# A nanobody against the putative regulator YdeE

The nanobody in this study covered a mixed surface of YdeE, a putative transcriptional regulator from Salirhabdus euzebyi. Aromatic side chains from helices and strands lay there alongside loops bearing acidic residues and an arginine.

Target sequence (possibly a single domain): MNPVFKKIEEKKLVGYRVICDGDEYAQEIPKAVQTLTNRVDDIKNIIYPVKQLGVFKSGETSEKDDGYWVAFEVSEYTDVPVDMVTLTVEKQQYAVYDYSGPARNIFIEYEKIHKSIEQSGYIRVRNKWTLEIYSTWGDPDQINVQLCDPIKGKINKKAEVN

Starting nanobody: DVQLVESGGGLVQPGGSLRLSCAASGDTSDIKKTGWYRQAPGKQRELVATINQFGSTKYADSVKGRFTISRDNAKNTVYLQMNSLRPEDTAVYYCNAESSETVYKVENYWGQGTLVTVSS

Here is the predicted structure of the unmutated complex.
């Protein structure tokens, strides 16, 4: 199964930043998503249809960018609740992969995406935002998500001498 | 892969000091946390101290005020300064590195361990 390679425009996000030890994210992210979902009516200017976003950087990153953001996209920042944060994700090129199924299998899907990116001649970009755009997120056994992995350019074709 | 090599263990009298070193090599760019664990005979392996990629530290209650974890980024090396050693600190000390590129896949790497014996 092959990803689609495209640019995604700037996104303005409102929600929560989760920072914890690596082995704690599996428990802490769902808690933050539940809190965010219960607070949807507190966020102004949500873009419809509503999609829940997870946003993180892979690899080595700065302290300000560390963690996992759970958020909704808004058209503009207005009266953001004092206990929430904003994140603006710049326009970026992505490998976009549609996945439906159990949330627990997402890491396997990333392994497939990473292989497909390399085989297509694109380069994964570290220290840029990865997007997970959920259209269905309430049931962990049945989610619908676009996994968006940041990429750049293609490798020079002469390097594929067979 | 990440390789971890501990050094600095040995025999010491109660009240003495030792400094353990954990040198990391290989693909170290995704290391998010490095730490020390210890295991005494017949006991479970327990956390001693950790330091994350930004310098934040955590300590087991049993070692607070006596042990200090630190990092030299230029050498890819994490240290455990152990002061005021007690017989109950006797254990094999293991270095651990937690590496993750994403929040979904966490790899743990372990050294072979270094023995610390605090003589009675």
């Amino acid at each position: 199964m092959n990803p689609v390679f495209k640019k995604i425009e700037e996104k303005k996000l409102v929600g929560y930043r989760v920072i914890c030890d690596g082995d704690e994210y599996a428990q802490e992210i769902p808690k933050a998503v539940q809190t965010l979902t219960n607070r949807v009516d507190d966020i102004k200017n949500i873009i419809y249809p509503v999609k829940q976003l997870g946003v993180f950087k892979s690899g080595e990153t700065s302290e300000k960018d560390d963690g996992y953001w759970v958020a909704f996209e808004v058209s503009e920042y207005t009266d953001v609740p004092v206990d929430m944060v904003t994140l603006t994700v710049e326009k970026q090129q992505y490998a976009v992969y549609d996945y439906s199924g159990p949330a627990r299998n997402i890491f396997i899907e990333y392994e497939k995406i990473h292989k497909s990116i390399e085989q297509s001649g694109y380069i994964r970009v570290r220290n840029k935002w990865t997007l997970e755009i959920y259209s269905t997120w309430g049931d962990p056994d049945q989610i619908n998500v676009q996994l968006c992995d940041p990429i750049k350019g293609k490798i020079n074709k002469k390097a594929e001498v067979n | 892969d990440v390789q971890l090599v501990e050094s600095g263990g040995g025999l010491v009298q109660p009240g003495g000091s030792l400094r353990l070193s954990c040198a990391a090599s290989g693909d170290t760019s995704d290391i998010k946390k490095t730490g020390w664990y210890r295991q005494a005979p017949g006991k479970q392996r327990e956390l001693v101290a950790t330091i994350n990629q930004f310098g934040s530290t955590k300590y087991a209650d049993s070692v607070k005020g006596r042990f200090t974890i630190s990092r030299d980024n230029a050498k890819n090396t994490v240290y455990l300064q152990m002061n005021s050693l007690r017989p109950e600190d006797t254990a094999v000390y293991y270095c651990n590195a937690e590496s993750s590129e994403t929040v979904y896949k966490v790899e743990n790497y372990w050294g072979q361990g270094t023995l610390v014996t605090v003589s009675s």

Structures and binding changes alike were computed, not measured in the lab. Residues are numbered sequentially along each chain, not by an antibody scheme. Each step altered the nanobody and was compared with the baseline, the best design up to that point.

## 1. Lys32→Tyr

Lys32→Tyr in CDR1 was predicted to bind far worse. The lysine had hydrogen-bonded to the backbone of target Gly59, and the variant had no reliable docked structure. A rigid ring may be a poor substitute for a flexible, positive donor beside this acidic loop.

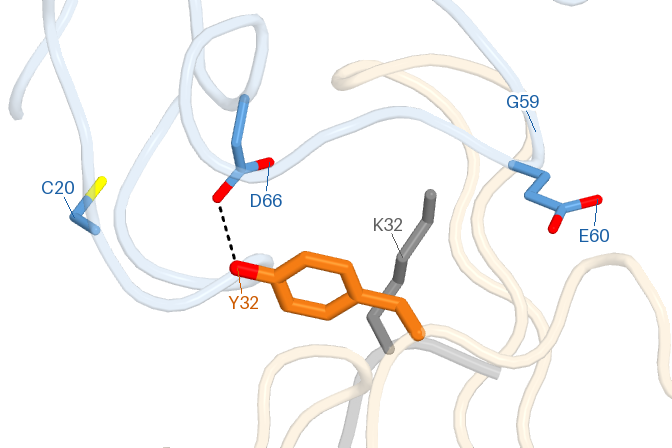
Lys32→Tyr near target Gly59, Glu60 and Asp66, with the old side chain gray, the new one orange and target residues blue. In every panel, a dashed line is a polar contact in that particular model; the text follows the consensus of the predictions, so the two can differ.

## 2. Thr102→Arg

With Thr102→Arg in CDR3, predicted affinity decreased. Threonine had rested against target Phe56. The arginine variant could not be placed with confidence, perhaps because a long, charged side chain suited this aromatic patch poorly.

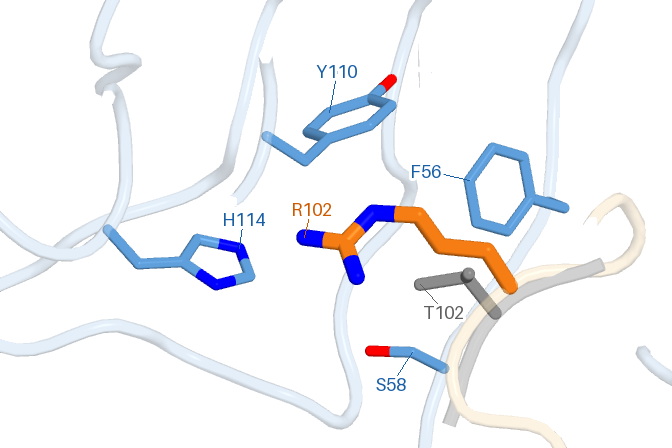
Thr102→Arg with target Phe56, Ser58, Tyr110 and His114.

## 3. Phe54→Met

Phe54→Met in CDR2 scored far below the baseline. The ring had lain against target Ser62, Glu63 and Asp66, and no dependable binding mode emerged without it. Methionine is also hydrophobic, so the flat aromatic shape may have been what mattered.

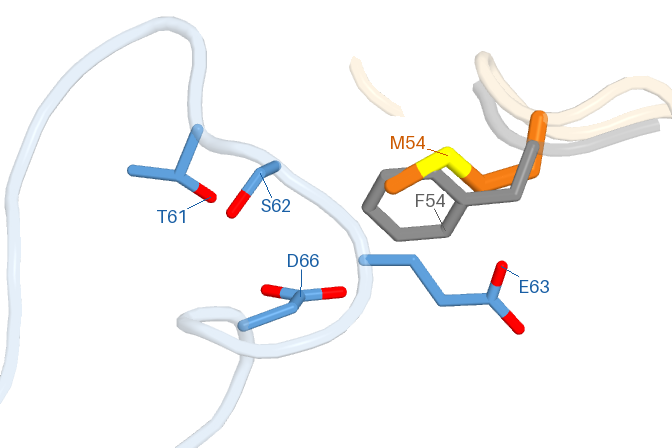
Phe54→Met with target Thr61, Ser62, Glu63 and Asp66.

## 4. Val103→Ile and Tyr104→Val

Together, Val103→Ile and Tyr104→Val were predicted to be severely damaging. Val103 had touched target Tyr25 and Tyr68. Tyr104 had nestled among target Phe56, Ile106, Phe107 and Tyr110 and hydrogen-bonded to Glu132. The variant's placement was uncertain. Valine offers neither tyrosine's reach nor its hydroxyl, but this step could not separate the two changes.

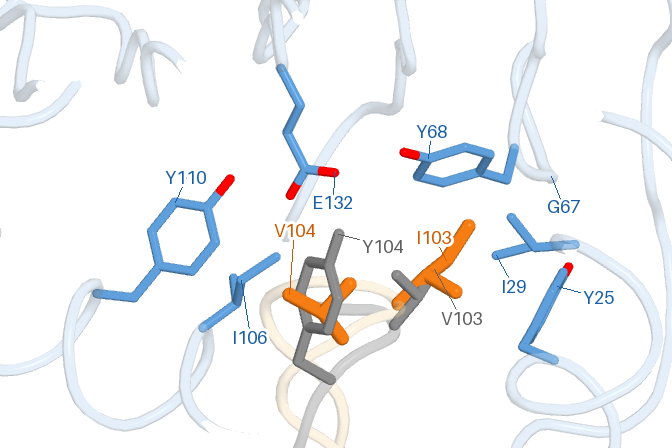
Val103→Ile and Tyr104→Val with target Tyr25, Tyr68, Ile106, Tyr110 and Glu132.

## 5. Thr102→Ile

Thr102→Ile was predicted to bind better and became the baseline. Isoleucine kept the contact with target Phe56 and also reached Tyr110. It is branched like threonine but wholly nonpolar, which probably suited these rings.

Other contacts shifted too. Nanobody Val103 took over from Tyr104 against target Phe56, while Tyr104 met target Tyr25. Nanobody Asp30 gained a hydrogen bond to the target Gly59 backbone as Glu101 lost its own, and Lys33 lost its salt bridge to target Asp21.

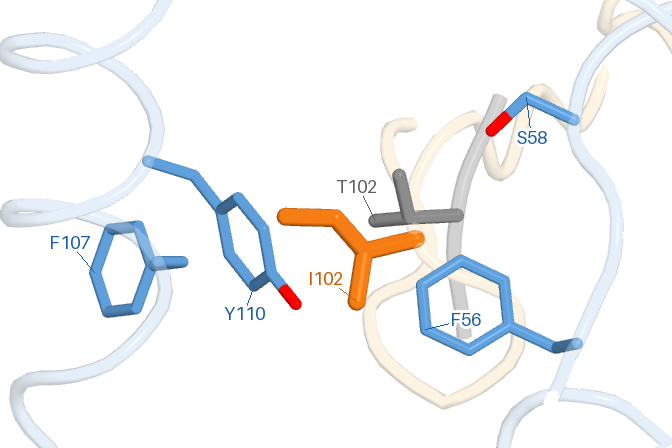
Thr102→Ile with target Phe56, Phe107 and Tyr110.

## 6. Lys32→Arg and Ile102→Val

Lys32→Arg with Ile102→Val left predicted affinity about the same, and neither was kept. Arginine traded the backbone hydrogen bond to target Gly59 for one to Lys57 and formed a salt bridge with Asp66. Valine still touched target Phe56 and Tyr110. Both changes preserved the side chain's character, although opposing effects could have cancelled.

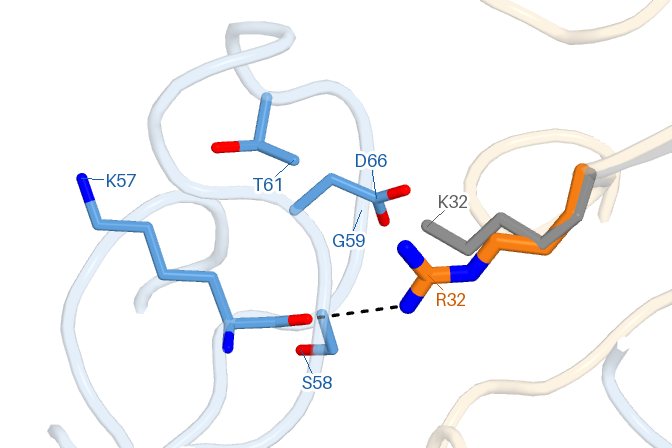
Lys32→Arg with target Lys57, Gly59 and Asp66.

## 7. Val103→Tyr

Val103→Tyr was predicted to be tolerated, without displacing the baseline. Like valine, tyrosine packed against target Tyr25, Phe56, Gly67 and Tyr68, and it added hydrogen bonds to Asp66 and the Gly67 backbone. Nanobody Tyr104 meanwhile exchanged target Tyr25 for Ile106. The new bonds may only have repaid the cost of removing water from polar groups.

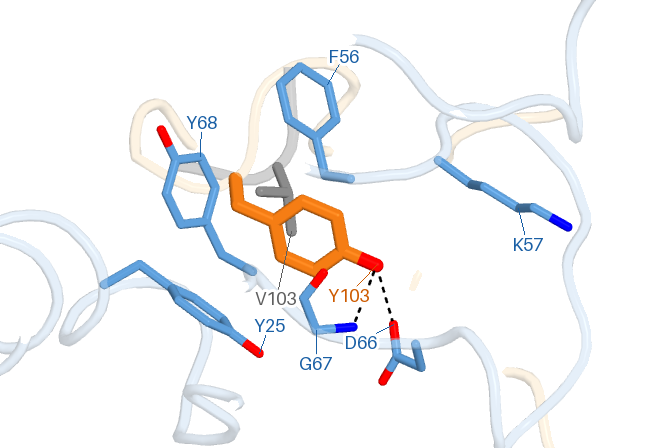
Val103→Tyr with target Tyr25, Phe56, Asp66, Gly67 and Tyr68.

## 8. Asp30→Ser and Val106→Asp

Predicted affinity fell sharply with Asp30→Ser and Val106→Asp. Asp30 had formed a salt bridge with target Arg126 and a hydrogen bond to the Gly59 backbone, whereas serine only grazed them. Aspartate at 106 kept valine's contact with target Gly22, but brought negative charge toward a stretch containing Asp21 and Asp23. Either change could have caused the loss.

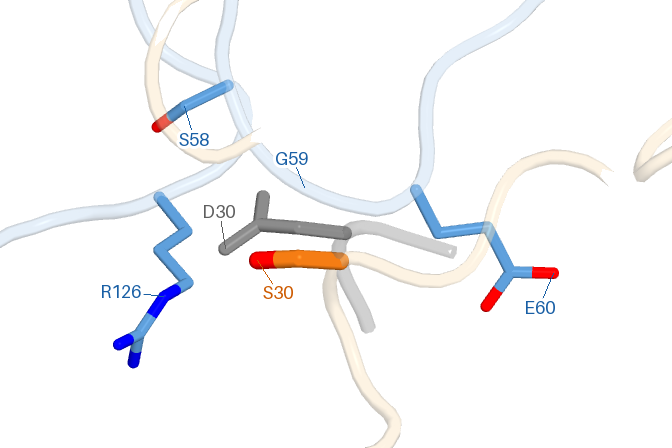
Asp30→Ser with target Gly59, Glu60 and Arg126.

## 9. Val103→Ile

Val103→Ile scored above the baseline and was carried forward. Its partners remained target Tyr25, Phe56, Gly67 and Tyr68, so the extra carbon presumably filled the same space more snugly. This pointed to Tyr104→Val as the likely cause of the loss in step 4, although that baseline differed.

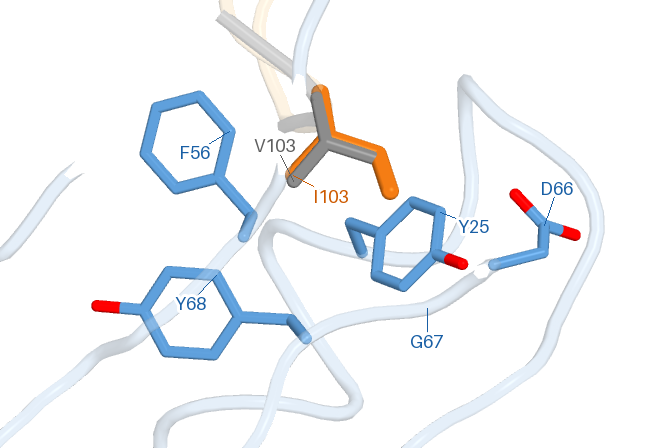
Val103→Ile with target Tyr25, Phe56, Gly67 and Tyr68.

## 10. Phe54→Ala and Ile103→Leu

The combination of Phe54→Ala and Ile103→Leu was predicted to bind much worse. No trustworthy complex was obtained. Alanine removed the ring that had covered target Ser62, Glu63 and Asp66, while leucine moved the branch point of a side chain set among target aromatics. Step 3 made the missing ring a plausible cause, but leucine's share remained unknown.

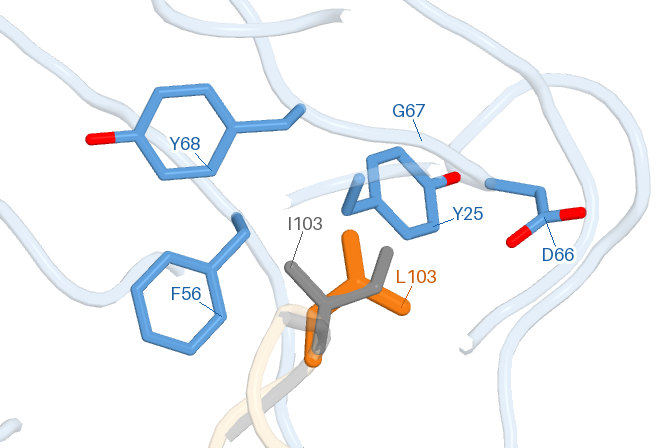
Ile103→Leu with target Tyr25, Phe56, Gly67 and Tyr68.

## 11. Ser29→Arg

Ser29→Arg in CDR1 scored level with the baseline and was not adopted. Serine had only brushed target Gly59, Glu60 and Arg126. Arginine put a like charge near Arg126, while nanobody Glu101 gained a backbone hydrogen bond with target Ser58. Any repulsion was apparently small or offset.

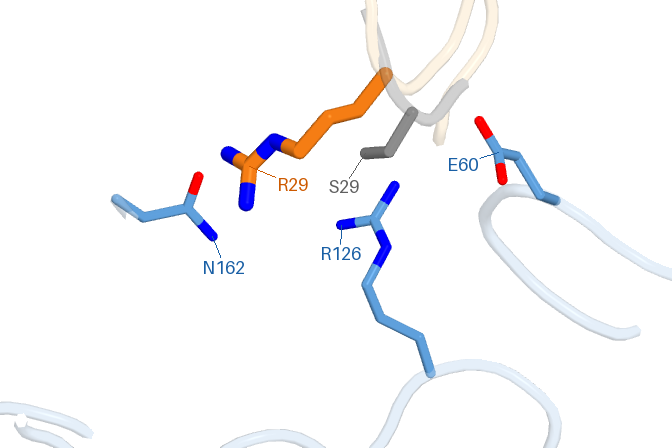
Ser29→Arg with target Glu60, Arg126 and Asn162.

## 12. Ser29→Arg and Lys105→His

With Ser29→Arg and Lys105→His, predicted affinity increased, and both entered the baseline. Arg29 now packed against target Arg126 despite their like charges, as arginines sometimes do. His105 touched target Phe107, just as lysine had.

Since Ser29→Arg alone had been neutral, the gain probably came from histidine or from the pairing. A mostly uncharged ring may suit a phenylalanine neighbour, though the contacts did not settle the matter.

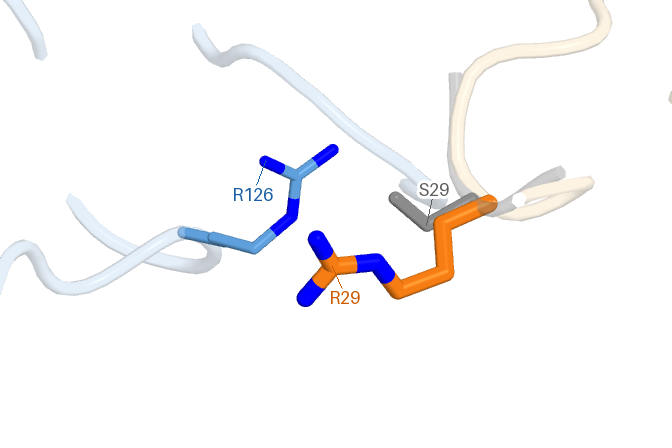
Ser29→Arg with target Arg126.

## 13. His105→Phe

His105→Phe made little difference to predicted affinity, so histidine stayed. Phenylalanine maintained the contact with target Phe107 and extended to Ile106. Either ring seemed adequate here, and greater hydrophobicity brought no evident benefit.

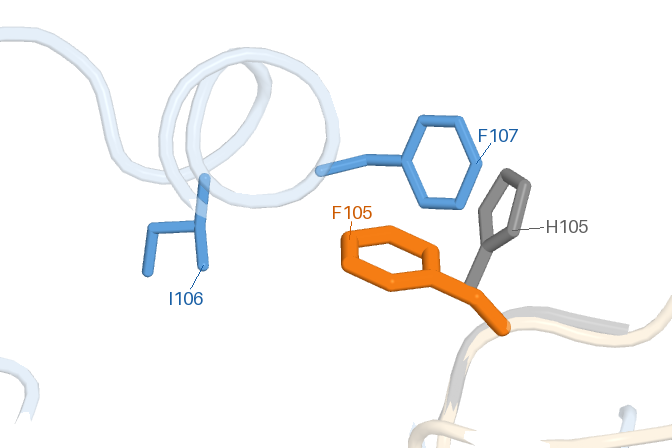
His105→Phe with target Ile106 and Phe107.

## 14. Arg29→Ser and Ile102→Thr

Predicted affinity was far lower after the reversions Arg29→Ser and Ile102→Thr. Ser29 made no stable contact where arginine had met target Arg126. Thr102 retained target Phe56 but lost Phe107 and Tyr110.

Nanobody Ile103 also lost target Phe56 and Gly67, and Tyr104 returned from target Tyr25 to Phe56. Nanobody Glu101 regained its backbone bond with target Gly59 and packed against Arg126. This largely undid the rearrangement of step 5, implicating position 102, though position 29 may have contributed.

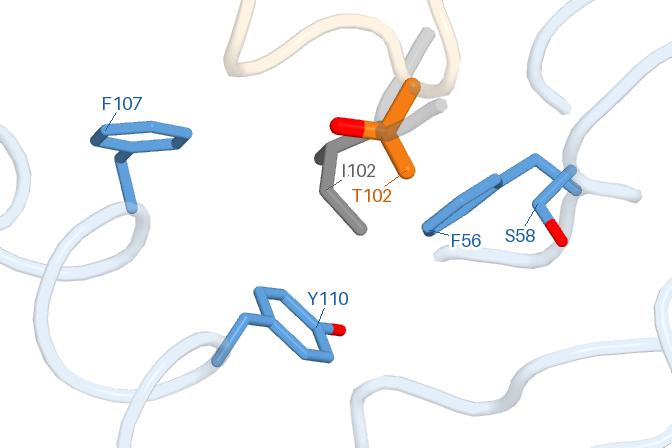
Ile102→Thr with target Phe56, Phe107 and Tyr110.

## 15. Tyr104→Gln

Tyr104→Gln was predicted to bind worse. Glutamine preserved the hydrogen bond to target Glu132 and the contact with Tyr68, but no longer touched Tyr25 or Ile29. The site therefore seemed to need the ring's nonpolar bulk, which a hydrogen bond could not replace.

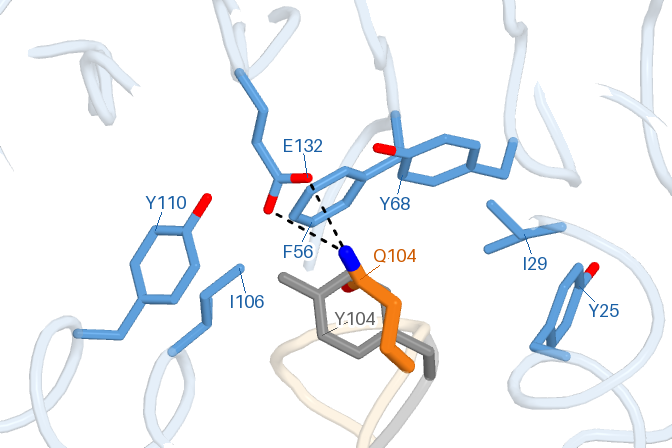
Tyr104→Gln with target Tyr25, Ile29, Tyr68 and Glu132.

## 16. Lys33→Arg

Lys33→Arg in CDR1 was predicted to be neutral, and lysine was retained. The salt bridge to target Asp21 was present again in this baseline, and arginine formed it too. Either positive side chain appeared to serve.

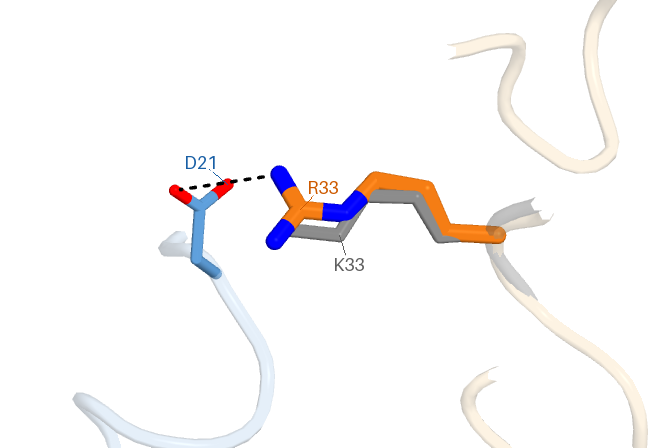
Lys33→Arg with target Asp21.

## 17. Phe54→Tyr

Phe54→Tyr scored about the same as the baseline and was not kept. The ring still lay against target Ser62, Glu63 and Asp66, with new hydrogen bonds to Asp66 and the Thr61 backbone. Given the result with methionine, the ring appeared more important than these polar additions.

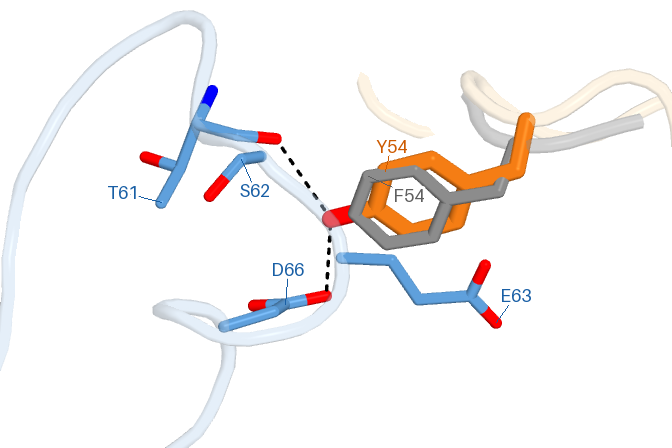
Phe54→Tyr with target Thr61, Ser62, Glu63 and Asp66.

## What this surface asks of a binder

The best design came from step 12 and carried Ser29→Arg, Thr102→Ile, Val103→Ile and Lys105→His. It was predicted to bind far better than the starting nanobody, with moderate confidence in the modelled interface.

Final nanobody: DVQLVESGGGLVQPGGSLRLSCAASGDTRDIKKTGWYRQAPGKQRELVATINQFGSTKYADSVKGRFTISRDNAKNTVYLQMNSLRPEDTAVYYCNAESSEIIYHVENYWGQGTLVTVSS

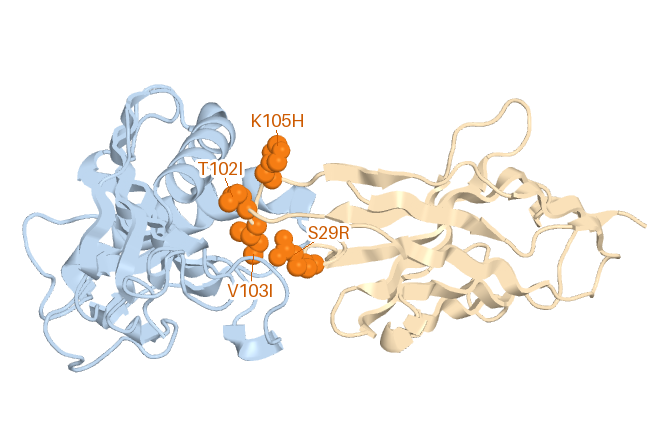
The final complex, with the target pale blue, the nanobody pale orange and side chains that differ from the start as orange spheres.

The predictions favored a hydrophobic CDR3 against the target's aromatic residues. Position 102 suited a branched, nonpolar side chain beside target Phe56, Phe107 and Tyr110. Isoleucine did best at 103, between target Tyr25, Phe56 and Tyr68. Tyrosine at 104 combined packing with a hydrogen bond to target Glu132, and either histidine or phenylalanine served at 105. In CDR2, position 54 called for an aromatic ring over target residues Ser62, Glu63 and Asp66.

Around this core, the favored design mostly matched charges. Nanobody Asp30 paired with target Arg126, Glu101 with target Arg124 and Arg126, and Lys33 and Lys58 with target Asp21, although not all were tested individually. Position 32 appeared to suit a flexible, positive donor.

The predictions argued against tyrosine at 32, threonine or arginine at 102, and losing the ring at 54 or 104. They also disfavored removing the acid at 30 while adding one at 106. Extra hydrogen bonds from tyrosine at 54 or 103 brought no predicted gain, so nonpolar fit appeared the more productive thing to refine.